Student: A phenylalanine sits in a loop of our target, a bacterial DUF861 domain-containing protein, within a site made of loops and helices. The binder is a nanobody.

The target sequence is: MRATRDELPILFGAEPATVRGADWEGLRAMIVSLPAGTDLAPVLKGLPNDLCPCPHWGYVLKGRIRVTYAEGEEILRAGDLFYLPPGHTPLVEEDVEFVEFSRPAEHQAVLDVVERNVAAAGAA

The starting nanobody is: QVQLQESGGGSVQAGGSLRLSCVASGSDSGFYLMDWYRQAPGKQRELVAGIYYSGKTKYGDFVKGRFTISRDNAKNTVYLQMDSLKPEDTAVYYCAALDFNFASGGEQYWGHGTQVTVSS

Predicted structure:
């Protein structure tokens, strides 16, 4: 089975910031697009240490992401194969597109918190 | 400048149907969440229904399957199909859109409202 970005269902967001993906054989396969300036820290509030606990495996197609951990940080760039252990928060420095794989239940638990925080920000 | 324009309100007898529409303009991005709220005289504004850009929906408890929300992302338009209307549904109905920006947070926009009147 295969899909292009535009064939994948939107799991979260709105253009130009989208998480598109499908659950194939127990793994969530995603293509993620995020514009420069995207900072997920405010919407991760309420997760353990206010950081994303879902491990991510992926590959950066374009752009640049600063990933902050409890101790230290790293930069992901186009051409990087990556693994993000639990306890991370990304800041998008250049419009990014990347492929990501995660376990569906762990990823959905993060999305549920993100959706609540976005809804709360709109109500304020 | 983002603007929301509701249409489709009016008067109907109990048991009837109405379809509300709201068109959002003035933004190049999609609206993350589009909602319908209502407010009757002397009451607090309450959520009727909401729909995310993904198509996921939410409904207020009082709806009980009588209303259906949908959206057309290409047109930045949200619809509310209202069936089996009751006099208790009489209110001003407001469209709201959340243009959430991860860099600066969310900004919510409101329409001017459209009157729905359900007579016995």

Numbering each chain sequentially, how do the two meet?

Tutor: Every structure and outcome here comes from a structural model, plausible but unconfirmed by experiment. That phenylalanine is target F12, and binder Y32 and F102 both rest against it. Binder Y53 lies along the same loop, where target E15 forms a backbone hydrogen bond with binder G30. On a target helix, V118 meets binder Y32, L98 and F100, while E115 forms a salt bridge with binder K56.

Student: The first trial combines G30S, F31M and Y32F in CDR1. What happens?

Tutor: Predicted affinity is about the same, so the starting design stays. Binder S30 loses the backbone hydrogen bond to target E15, and M31 only grazes target A14, as F31 does. Binder F32 keeps the tyrosine's contacts with target F12, G13 and V118, and binder Y52 gains contact with target E115. Gains and losses may cancel, but this trial cannot separate them.

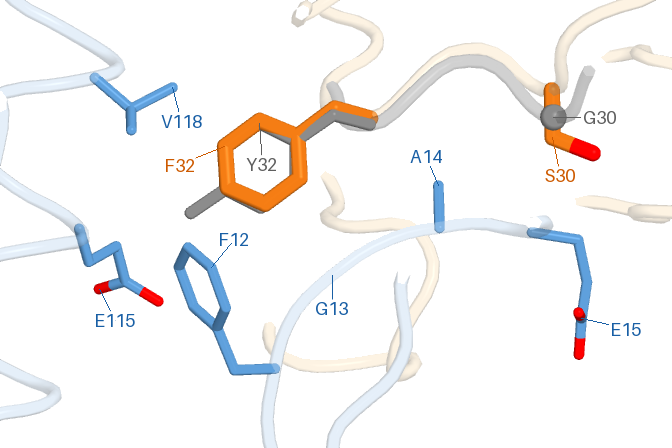
Y32F and G30S near target F12, E15 and V118, with old side chains gray, new ones orange and target residues blue. These views use one predicted model apiece and draw its polar contacts as dashes; the description keeps to bonds found in a majority of the models.

Student: What about F102I in CDR3?

Tutor: It comes out behind in the prediction and is dropped. The phenylalanine reaches target F12, A17, T38, L40 and V43, a largely hydrophobic patch. Isoleucine misses A17 and V43, and binder F100 loses V43 too. The smaller, branched side chain probably cannot cover the surface that the ring does.

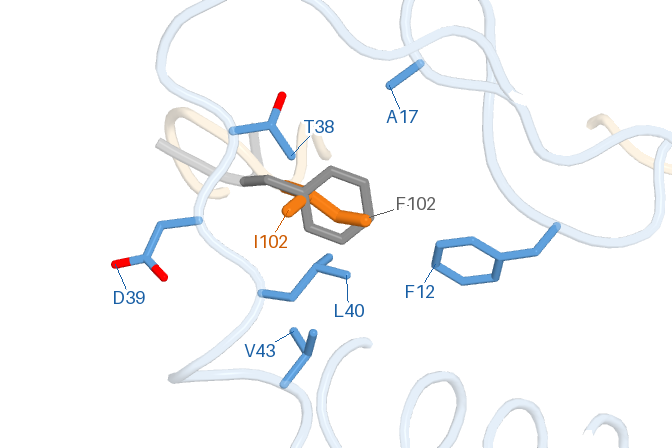
F102I among target F12, A17, T38, L40 and V43.

Student: How do F31I and L33I in CDR1 fare with G55Q in CDR2?

Tutor: Together they outperform the start in silico, giving a new best design so far. The contacts do not explain why. Binder position 31 still only brushes target A14, and positions 33 and 55 have no consistent target contact before or after. No single swap can take the credit.

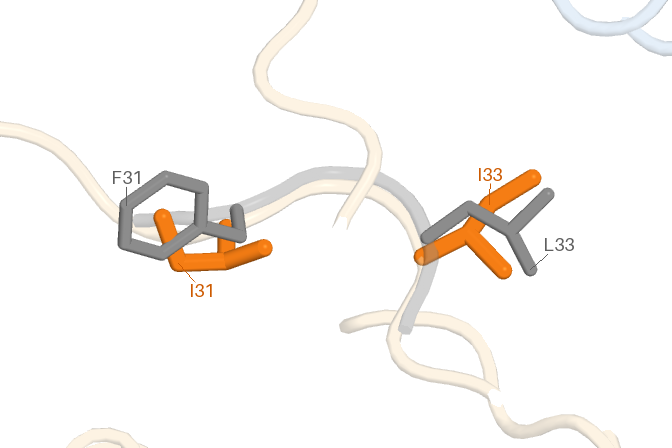
F31I and L33I, with no target residue close enough to draw.

Student: And Y32F alone, on that design?

Tutor: Predicted affinity is higher, and the swap is kept. Either ring lies against target F12, G13 and V118, but now binder I33 meets target A119 and binder Y52 meets target E115. Removing the hydroxyl may suit these nonpolar surroundings and let the neighbors settle against the helix.

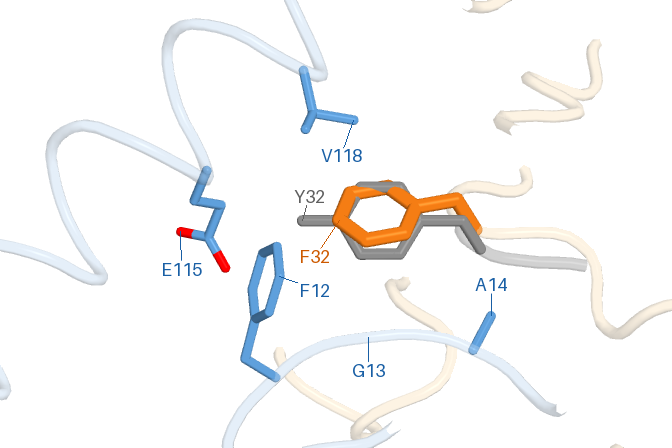
Y32F beside target F12, G13 and V118.

Student: What does F102V do?

Tutor: It is predicted to destabilize the complex severely, so F102 stays. In the best design so far, that ring touches target F12, A17, T38, L40, V43 and V118, and its backbone hydrogen bonds to the backbone of target D39. Valine retains only T38 and L40. Like isoleucine, it suggests that this position needs reach as well as hydrophobic character.

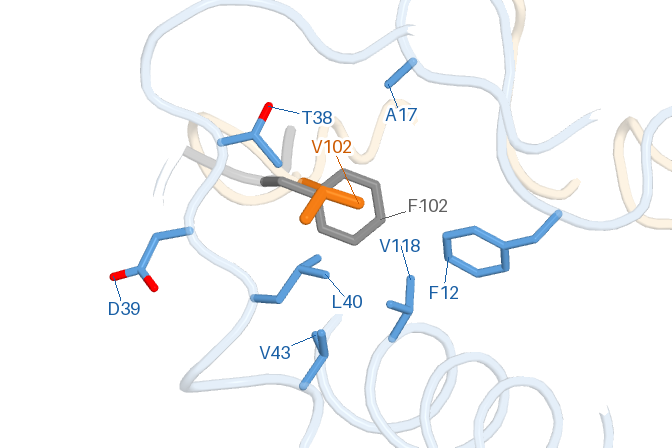
F102V among target F12, T38, D39, L40, V43 and V118.

Student: How does G30S do by itself?

Tutor: It underperforms in silico and is set aside. Serine keeps the backbone hydrogen bond to target E15 and even adds packing against A14 and E15, so lost contacts are not the explanation. Glycine may adopt the backbone shape needed for that bond more easily than serine. In hindsight, this swap could have masked the benefit of Y32F in the first trial.

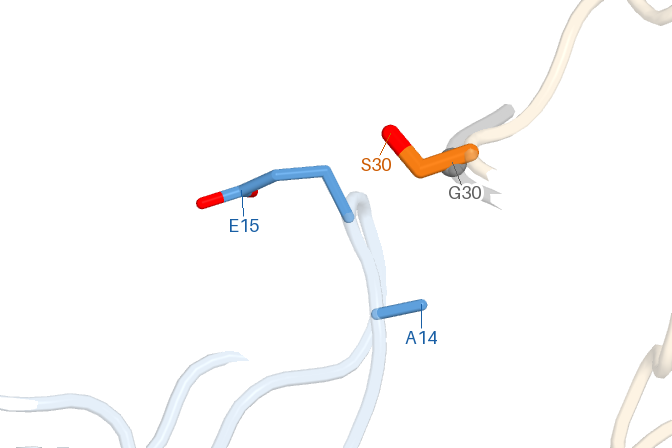
G30S next to target A14 and E15.

Student: What about its CDR1 neighbor, with S29I?

Tutor: Predicted affinity is far lower, and the swap is discarded. Serine only skims target E15 and P16, yet with isoleucine the nanobody has no reliable placement on the target. A branched hydrophobic side chain might disturb this loop, though there are no dependable new contacts to confirm that.

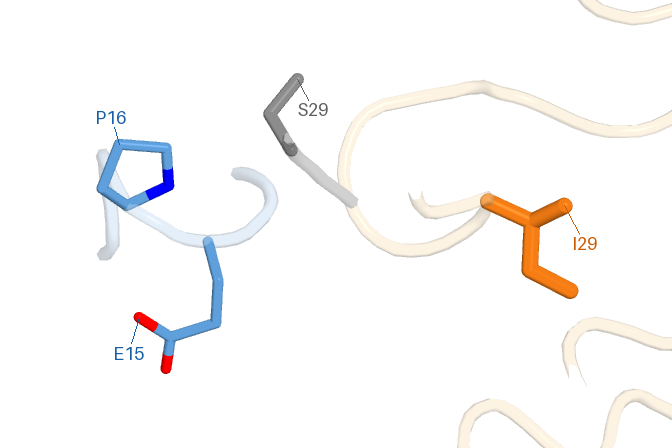
S29I laid onto the earlier design's pose, near target E15 and P16.

Student: In CDR2, what comes of S54N?

Tutor: It is predicted to be harmless, with no clear gain, so serine stays. Both residues touch target I10, and asparagine adds hydrogen bonds to the backbone of target I10 and L11. Those bonds may merely replace the ones that the same groups make with water.

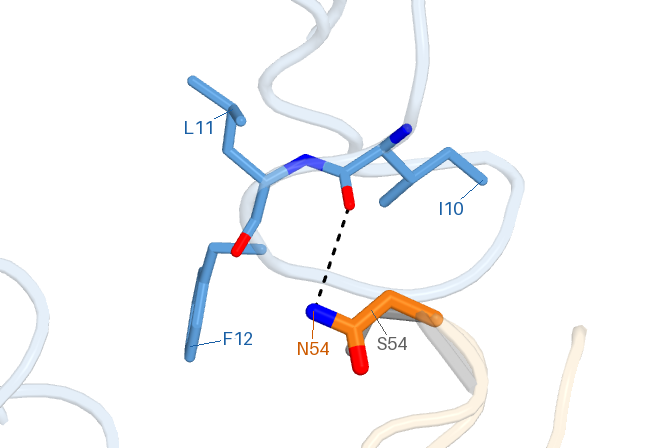
S54N beside target I10, L11 and F12.

Student: And Y53I, in the same loop?

Tutor: That comes out far behind in the prediction and is not kept. Tyrosine spreads across target I10, G13, A14 and E15, whereas the isoleucine variant finds no trustworthy pose. Glycine and alanine leave the target backbone accessible, and a flat ring probably covers it better than a branched chain.

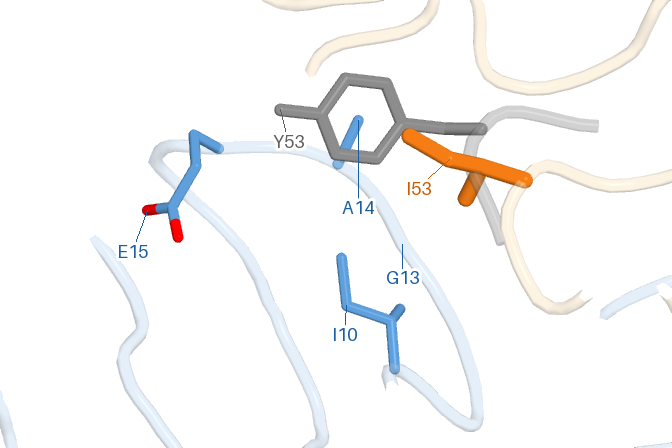
Y53I laid onto the earlier design's pose, with target I10, G13, A14 and E15.

Student: What happens with S29N?

Tutor: The prediction is essentially level, and the best design so far is unchanged. Asparagine rests on target P16, which serine only skims. Set beside S29I, this suggests that the position accepts modest polar side chains more readily than a branched hydrophobic one.

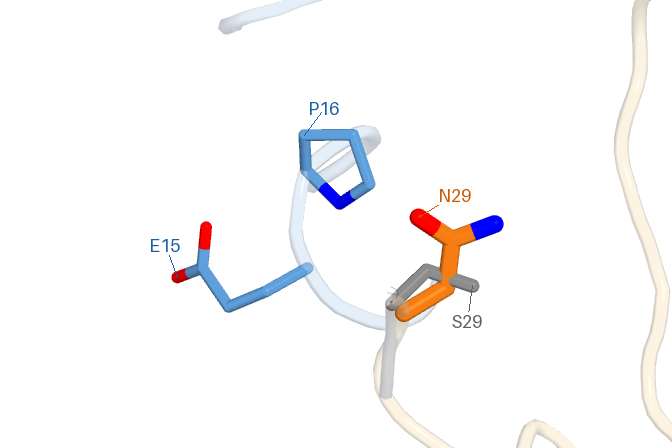
S29N near target E15 and P16.

Student: How about S54H?

Tutor: Predicted affinity hardly moves, so serine remains. Histidine keeps target I10, extends to L11, F12 and E115, and hydrogen bonds to E115. As with asparagine, the cost of taking polar groups out of water may offset the added contacts.

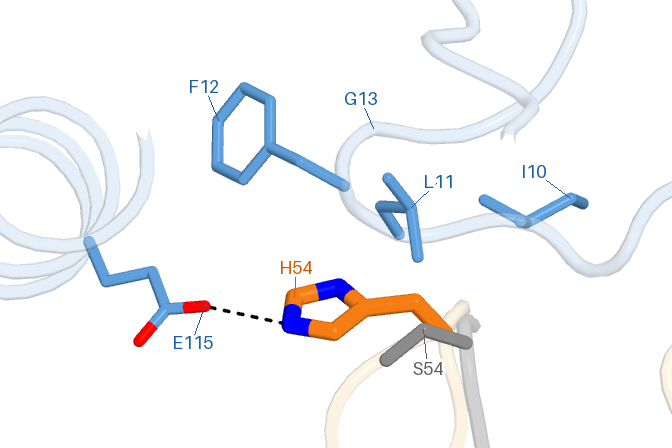
S54H among target I10, L11, F12 and E115.

Student: Back in CDR1, what does I33A do?

Tutor: It performs about equally in silico and is not adopted. Alanine gives up the contact with target A119. Binder F100 also loses target V43, and binder F102 loses its backbone hydrogen bond to target D39. These particular contacts seem dispensable here, which suggests that the lost hydrogen bond alone does not explain F102V.

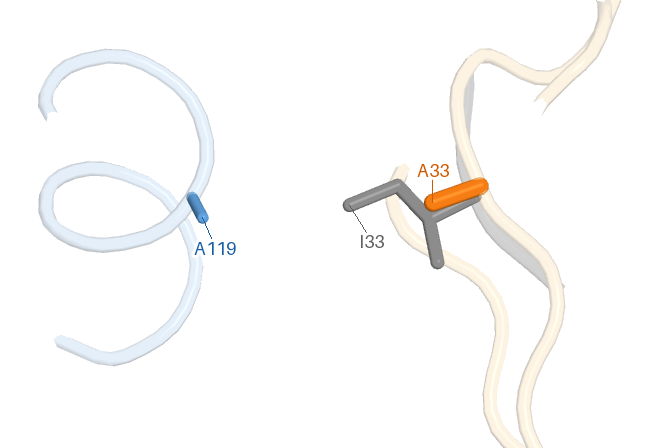
I33A opposite target A119.

Student: How does Y52D in CDR2 fare?

Tutor: It is predicted to be very harmful, so tyrosine stays. The ring lies against target E115, and with aspartate the nanobody can no longer be placed with confidence. The swap removes a broad packing surface and would bring a negative charge close to a glutamate. Lost packing, repulsion or both could be responsible.

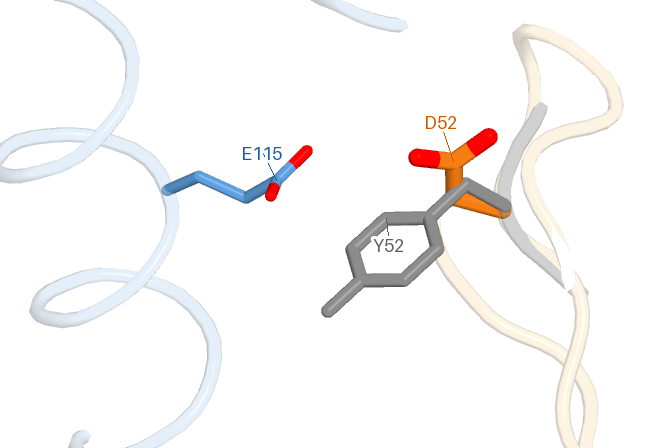
Y52D laid onto the earlier design's pose, near target E115.

Student: What if S29N comes with two CDR3 swaps, D99K and F100Y?

Tutor: The combination is predicted to stabilize the complex, and all three swaps enter the best design so far. Binder Y100 keeps the phenylalanine's contacts with target V43 and V118 and adds A121, while binder L98 gains target A119. Binder N29 only brushes target E15 and P16, and position 99 has no lasting target contact with either charge. Broader packing on the helix could be responsible, as could the charge reversal. S29N is neutral alone, but neither CDR3 swap is isolated.

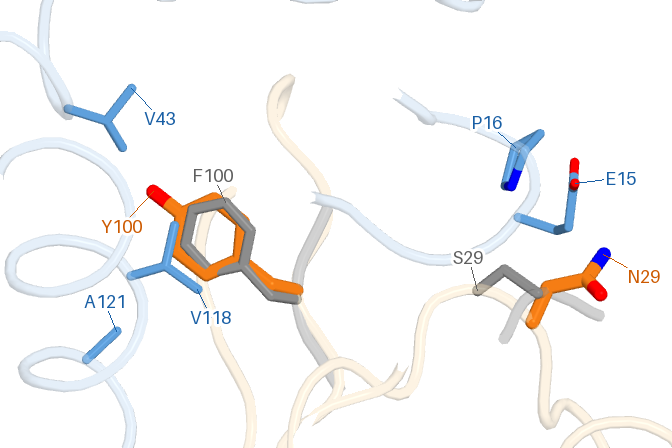
F100Y and S29N, with target E15, P16, V43, V118 and A121.

Student: What about one swap in each CDR, with I33F, Y53I and L98Y?

Tutor: That set underperforms by a wide margin in silico, and none of it is kept. Binder F33 touches target A119, as isoleucine does. Binder Y98 keeps the leucine's contacts with target V118, A119 and G122 and adds hydrogen bonds to the backbone of V118 and G122. However, binder I53 holds only target I10, giving up G13, A14 and E15. Binder S54 also loses target I10, and binder F102 loses its bond to target D39. Y53I is the likeliest cause, given its large predicted cost alone, though the other two swaps may contribute.

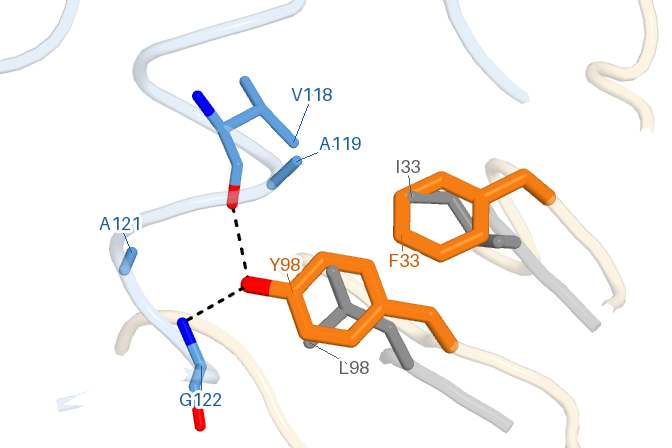
L98Y and I33F beside target V118, A119, A121 and G122.

Student: What comes of G30D, Y52H and S54T together?

Tutor: Predicted affinity is much lower, so the best design so far stands. Before the swaps, binder G30 hydrogen bonds to target E15, binder Y52 rests on target E115 and binder S54 touches target I10. Afterward, the pose is too uncertain to read contacts from. Position 54 tolerates two other polar residues, whereas the earlier replacement of Y52 fares badly, so Y52H is a suspect, but this trial does not isolate it.

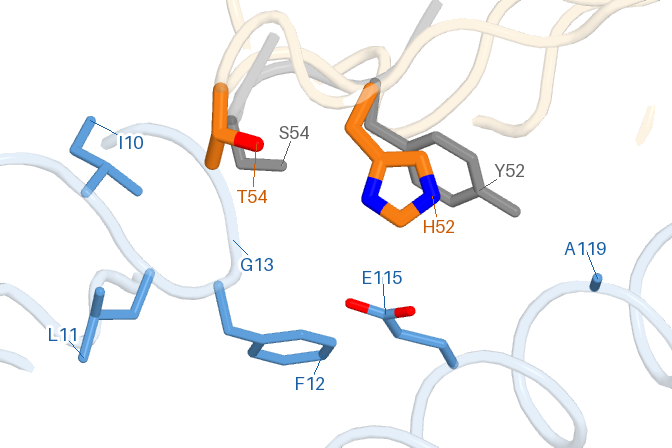
S54T and Y52H near target I10, L11, F12 and E115.

Student: And G30D on its own?

Tutor: It comes out about even in the prediction, and glycine stays. Aspartate only grazes target A14 and E15, and the backbone hydrogen bond to E15 passes to binder N29, which also packs against that residue. Binder S54 gains target L11, while binder F32, Y53 and L98 lose target A14, E15 and A119, respectively. The loop seems to accommodate aspartate by shifting the bond to a neighbor, an adjustment not seen with serine. G30D alone therefore does not account for the previous trial's drop, which points toward the CDR2 swaps or the combination.

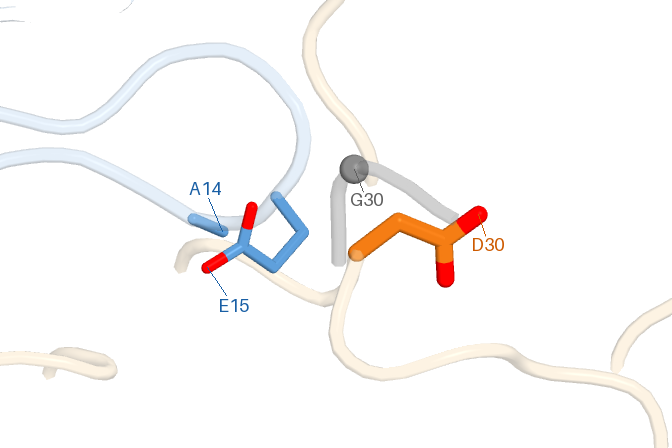
G30D next to target A14 and E15.

Student: Which design is best overall?

Tutor: It is the one carrying S29N, F31I, Y32F, L33I, G55Q, D99K and F100Y. It comes out far ahead of the start in the prediction, and its interface is modelled with confidence.

Its sequence is: QVQLQESGGGSVQAGGSLRLSCVASGSDNGIFIMDWYRQAPGKQRELVAGIYYSQKTKYGDFVKGRFTISRDNAKNTVYLQMDSLKPEDTAVYYCAALKYNFASGGEQYWGHGTQVTVSS

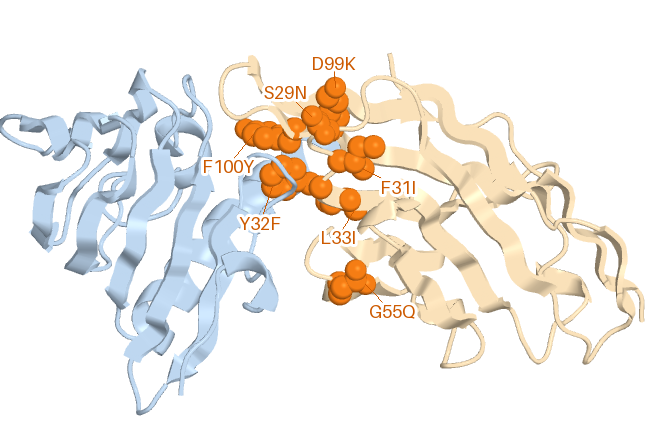
The whole final complex, with the target pale blue, the binder pale orange and the side chains that differ from the start as orange spheres.

Student: So what does this target want from a binder?

Tutor: The predictions favor aromatic rings spread over the target's F12 loop and the helix bearing V118. Binder position 102 does best with phenylalanine, which spans the patch around target F12, L40 and V43. Position 32 prefers phenylalanine to tyrosine, while tyrosines suit position 53, along target I10 to E15, and position 52, against target E115. Binder L98 and Y100 extend the packing on the helix and binder K56 pairs with target E115, though their separate contributions are untested.

Near target E15 and P16, the predictions favor a modest polar residue at binder position 29 and glycine at 30, where aspartate is tolerated but serine alone is costly. They argue against branched aliphatic side chains at positions 29, 53 and 102, and against aspartate at 52. Extra hydrogen bonds from position 54 bring no clear predicted gain, so preserving the aromatic packing appears to matter more than adding polar contacts.